Client: What surface of the target does this nanobody cover?

Consultant: A mostly helical face of a DUF4286 family protein from Chitinophagaceae, where hydrophobic side chains lie among acidic ones, beside a strand.

Client: Here is the target: MLIYNITMQAEWQIHDAWLLWMYETYLPYAMESGCFEKYQLVQLLETDDSEGPTYALQLYAQSKADYNRYLELYLPQIEHQSLEKWEGSLVSFATLMQVVE

And the starting nanobody: QVQLQESGGGLVQAGGSLRLSCAASGYISGLVVMGWYRQAPGKEREFVAAIINGKRLVYADSVKGRFTISRDNAKNTVYLQMNSLKPEDTAVYYCAAIPLDPSLIRYWGQGTQVTVSS

Consultant: Numbering runs sequentially along each chain, with no antibody scheme. All structures and outcomes here are computed from predicted interfaces, not measured. Each trial changes the best design so far, called the reference.

Client: What's the binding outcome of isoleucine in place of Val33, in CDR1?

Consultant: A predicted reduction. Valine rests against the target's Leu20 and Tyr23, while the isoleucine version cannot be placed reliably. There may be little spare room here. Valine stays.

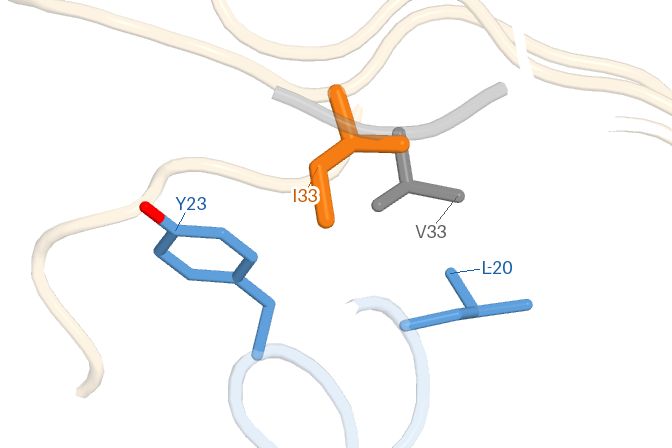
Isoleucine (orange) in place of Val33 (gray), with target Leu20 and Tyr23 in blue. The close-ups each come from a single predicted structure, whose polar contacts are dashed; a bond that most other predictions lack is treated as absent in the text.

Client: With lysine in place of Leu100, in CDR3, does the binder attach better?

Consultant: Yes, it is predicted to. Leucine's backbone hydrogen bond to target Tyr39 goes, and lysine finds no lasting partner. Elsewhere, binder Asn53 gains a hydrogen bond to target Tyr23, while binder Arg106 loses one to the backbone of target Glu24. The benefit seems indirect. Lys100 joins the reference.

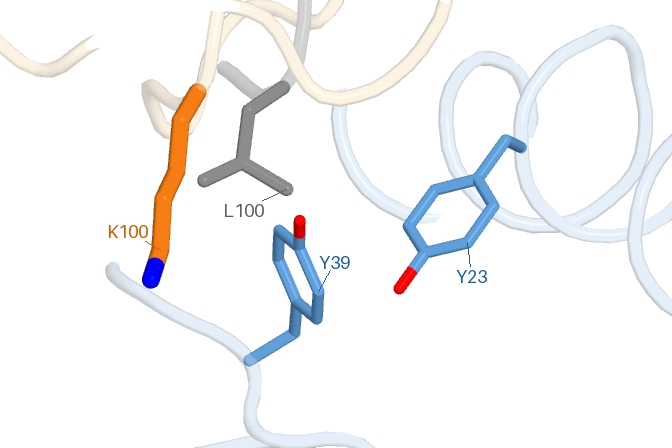
Lysine in place of Leu100, with target Tyr23 and Tyr39.

Client: How would histidine in place of Val33 change the interaction?

Consultant: It would greatly weaken it, by prediction. No dependable arrangement of the complex emerges. A bulky, polar ring probably suits target Leu20 and Tyr23 poorly, so valine is kept.

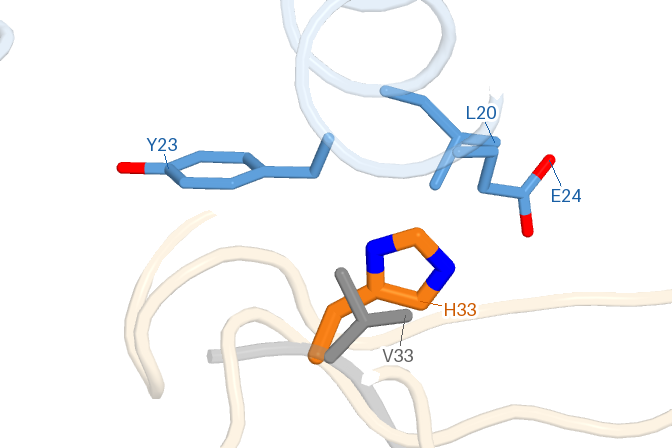
Histidine in place of Val33, overlaid on the earlier design's pose, with target Leu20, Tyr23 and Glu24.

Client: With Lys100 present, is isoleucine in place of Val33 deleterious?

Consultant: Yes, severely so in the model. Again, valine's fit against target Leu20 and Tyr23 gives way to an uncertain placement, suggesting that even one extra carbon is too much.

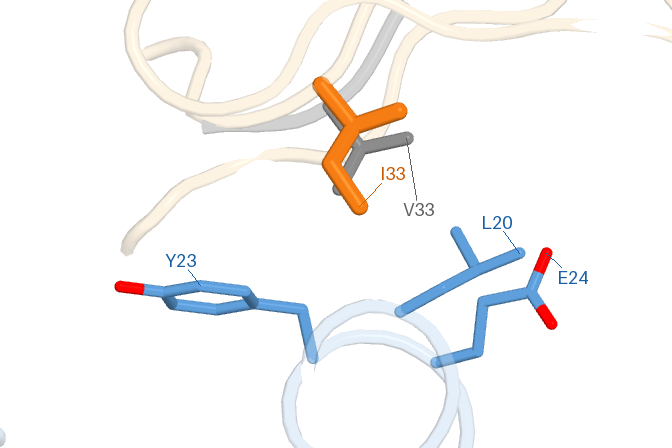
Isoleucine in place of Val33, with target Leu20, Tyr23 and Glu24.

Client: Against the reference, does asparagine in place of Arg106, in CDR3, improve binding?

Consultant: No, predicted binding declines. Arginine forms a salt bridge with target Glu24, which short, neutral asparagine cannot replace. The loop's contacts also shift: binder Leu104 leaves target Leu27, Pro28 and Tyr39, while binder Pro102 meets target Leu27, Pro28 and Met31. Arginine stays.

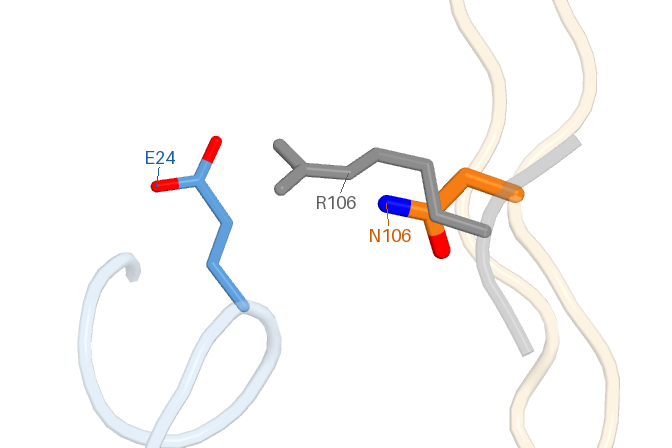
Asparagine in place of Arg106, with target Glu24.

Client: If the reference acquires leucine in place of Val58, in CDR2, which way does binding move?

Consultant: Probably nowhere; the prediction stays flat. Leucine keeps valine's contacts with target Asp16 and Leu20 and adds Ala17, and binder Asn53 settles against target Tyr23. The extra contact brings no clear gain, so valine remains.

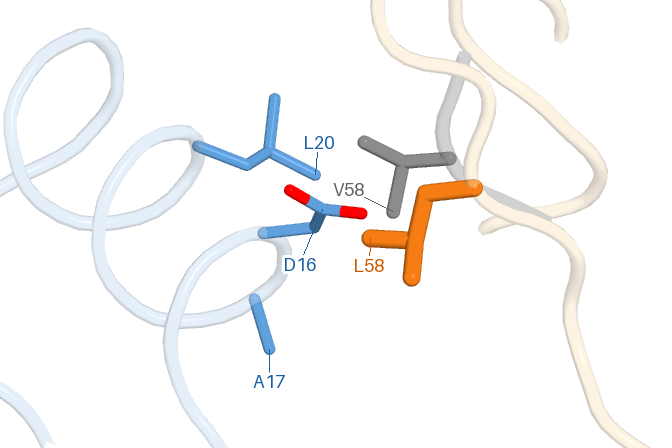
Leucine in place of Val58, with target Asp16, Ala17 and Leu20.

Client: What comes of tyrosine in place of Arg56, in CDR2?

Consultant: A predicted improvement. Arginine touches target His15 and forms a salt bridge with Asp16; tyrosine lies against both and reaches Leu19. Its broad ring may cover this helical patch well enough to outweigh the lost charge pair. Binder Val58 also picks up target Ala17, while binder Asn53 loses its hydrogen bond. Tyr56 is carried forward.

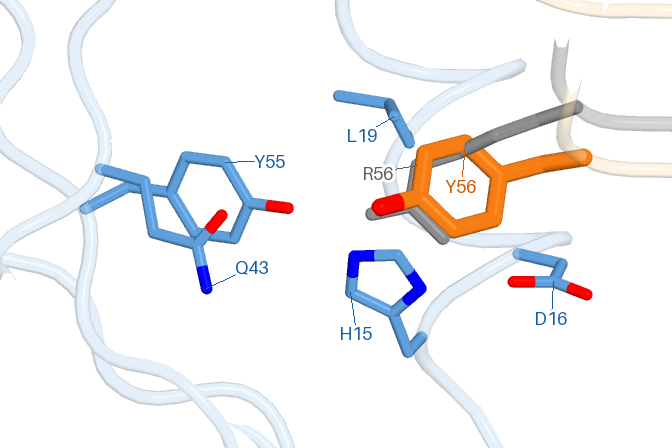
Tyrosine in place of Arg56, with target residues including His15, Asp16 and Leu19.

Client: Does the binder attach better with leucine in place of Asn53, in CDR2?

Consultant: Yes, in the model it does. Asparagine only grazes target Tyr23, whereas leucine packs against it, plausibly because a nonpolar side chain suits the aromatic ring. Leu53 enters the reference.

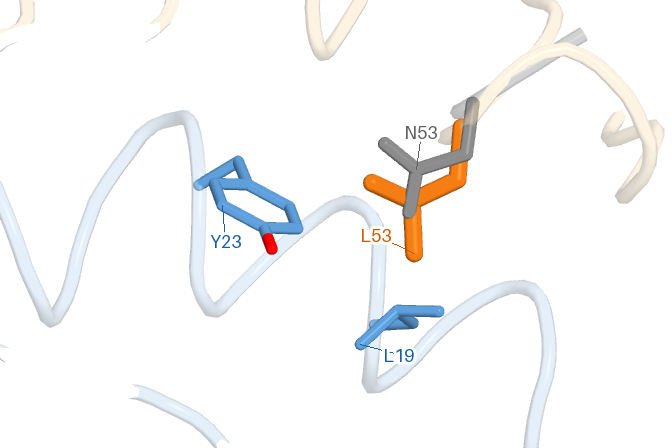
Leucine in place of Asn53, with target Leu19 and Tyr23.

Client: How would glutamate in place of Leu104, in CDR3, affect the interaction?

Consultant: It is expected to weaken it. Leucine covers target Leu27, Pro28 and Tyr39, but glutamate makes no stable contact, probably because charge suits that hydrophobic patch poorly. Binder Lys100 gains a backbone hydrogen bond to target Tyr39, and binder Pro102 meets target Met31 and Tyr39, without making up the loss. Leucine stays.

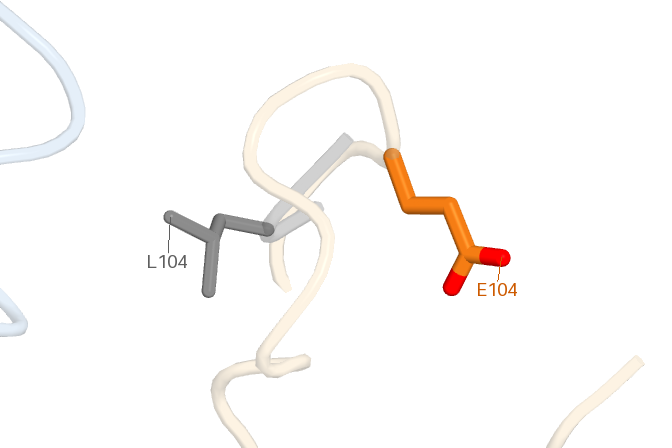
Glutamate in place of Leu104, with the old binder overlaid on the new pose and no target residue near enough to draw.

Client: Is arginine in place of Lys55, in CDR2, deleterious?

Consultant: No, it is predicted to be neutral. Both are positively charged and neither engages the target consistently. The reference keeps lysine.

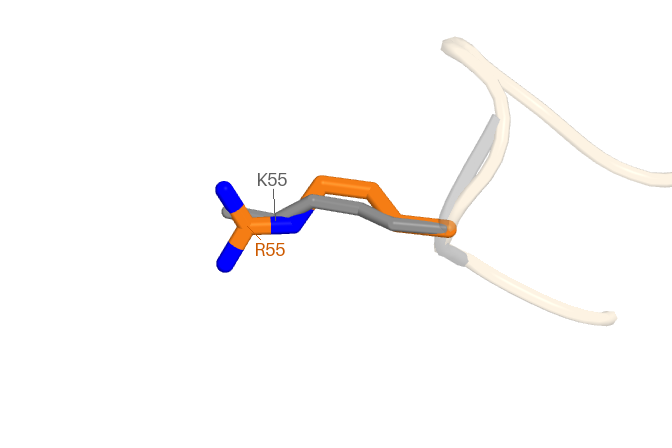
Arginine in place of Lys55, with no target residue near enough to draw.

Client: Does phenylalanine in place of Ile52, in CDR2, improve on the reference?

Consultant: No, computed binding declines sharply. Isoleucine sits against target Leu19, Leu20 and Tyr23. Phenylalanine keeps both leucines but trades Tyr23 for Asp16, while binder Leu53 gains target Leu19. The rigid ring probably fits this central spot badly, and it is dropped.

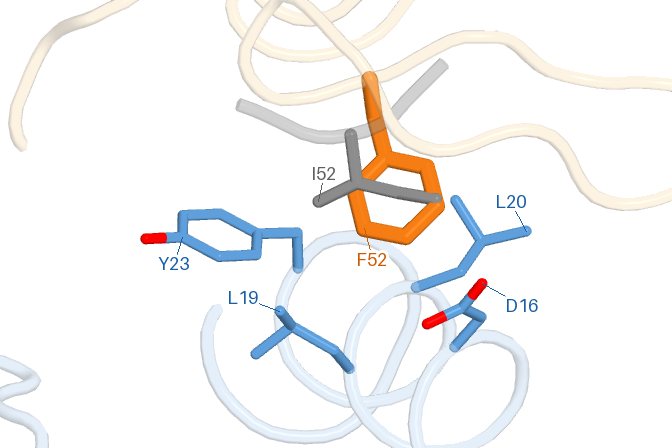
Phenylalanine in place of Ile52, with target Asp16, Leu19, Leu20 and Tyr23.

Client: Given phenylalanine in place of Ile98, in CDR3, where would binding move?

Consultant: Far downward, by prediction. Either residue touches target Glu24, but binder Ala50 loses target Leu20, and binder Leu104 loses target Leu27 and Pro28. New contacts, from binder Lys100 to target Tyr39 and binder Pro102 to target Leu27, do not compensate. The added bulk seems to disturb the wider interface. Isoleucine stays.

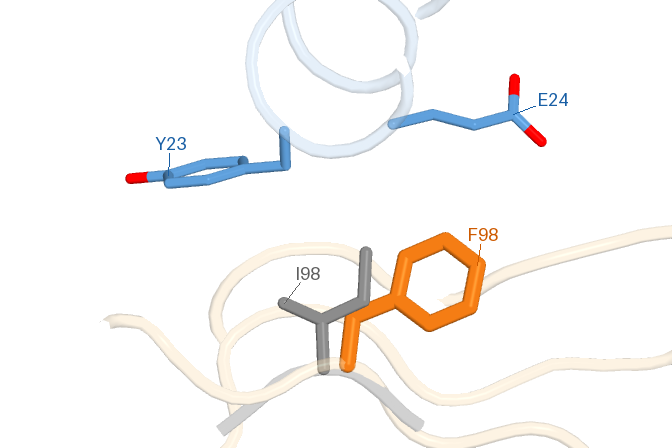
Phenylalanine in place of Ile98, with target Tyr23 and Glu24.

Client: What's the outcome of valine in place of Leu104?

Consultant: A reduction in modelled binding. Valine lets go of target Leu27, Pro28 and Tyr39, although binder Ile98, Lys100 and Pro102 gain contacts with target Tyr23, Tyr39 and Met31, respectively. Taken with glutamate, this suggests the position needs reach as well as hydrophobicity. Leucine is retained.

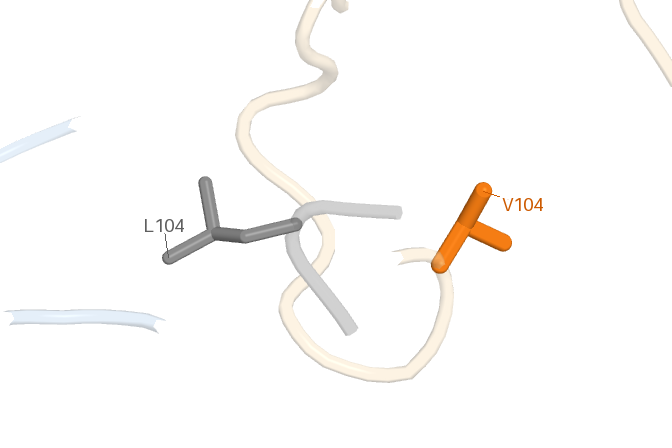
Valine in place of Leu104, with the old binder overlaid on the new pose and no target residue near enough to draw.

Client: With isoleucine in place of Val58, does the binder attach better?

Consultant: No, it is predicted to attach less well. In this reference, valine contacts target Asp16 and Leu20; isoleucine contacts Ala17 and Leu20. Since the neutral leucine change keeps Asp16, shape may matter more than size. Valine stays.

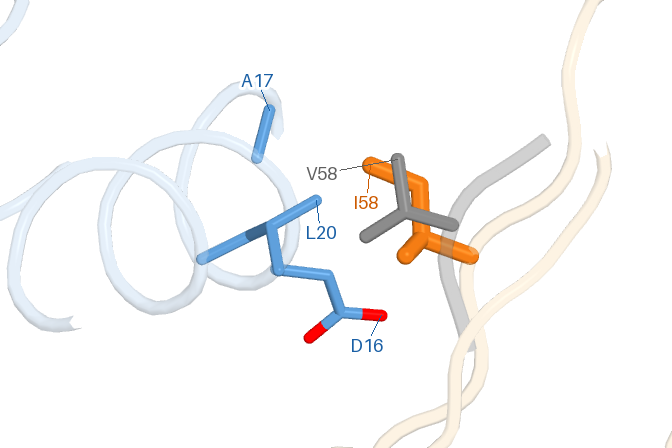
Isoleucine in place of Val58, with target Asp16, Ala17 and Leu20.

Client: How would arginine back in place of Tyr56 change the interaction?

Consultant: It would weaken it greatly, in the model. Arginine touches target His15 and Asp16 and restores the salt bridge, but loses Leu19. That supports the idea that ring packing matters more here than charge. Tyrosine remains.

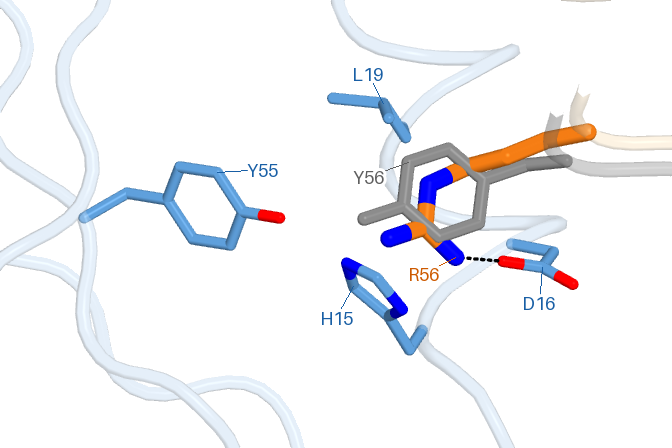
Arginine in place of Tyr56, with target His15, Asp16, Leu19 and Tyr55.

Client: Are threonine in place of Leu57, in CDR2, and glycine in place of Asp101, in CDR3, deleterious together?

Consultant: No, the pair is predicted to be advantageous. Before and after, position 57 only brushes target Asp16, and position 101 target Tyr39. The contacts don't explain the gain, and neither change can be credited alone. Both are kept.

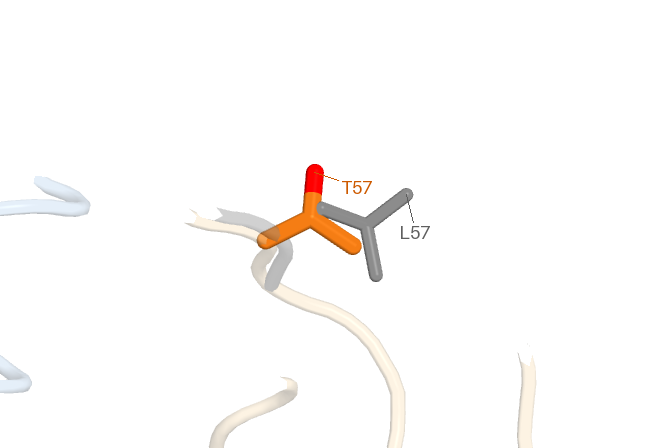
Threonine in place of Leu57, with no target residue near enough to draw.

Client: Which design comes out best overall?

Consultant: The one carrying Leu53, Tyr56, Thr57, Lys100 and Gly101. Its interface is confidently modelled, and its predicted binding is far better than the starting design's.

Its sequence is: QVQLQESGGGLVQAGGSLRLSCAASGYISGLVVMGWYRQAPGKEREFVAAIILGKYTVYADSVKGRFTISRDNAKNTVYLQMNSLKPEDTAVYYCAAIPKGPSLIRYWGQGTQVTVSS

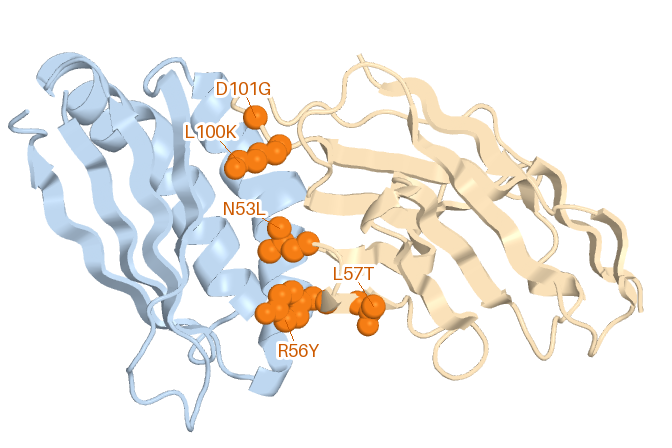
The final complex, with the target pale blue, the binder pale orange and the changed side chains as orange spheres.

Client: So what does this target want from a binder?

Consultant: The predictions favor closely fitted hydrophobic packing around target Leu19, Leu20 and Tyr23. On the binder, that means a small valine at 33, isoleucine at 52 and leucine at 53, supported by Val32, Phe47, Ala50 and Val58. To one side, they favor an aromatic tyrosine at 56 over target His15, Asp16 and Leu19. To the other, they favor a leucine at 104 that reaches target Leu27, Pro28 and Tyr39. Target Glu24 takes a salt bridge from binder Arg106, a hydrogen bond from framework Tyr37 and packing from binder Ile98.

On the binder, the predictions argue against enlarging 33, phenylalanine at 52 or 98, arginine at 56, isoleucine at 58, a short or acidic residue at 104, and giving up the salt bridge at 106.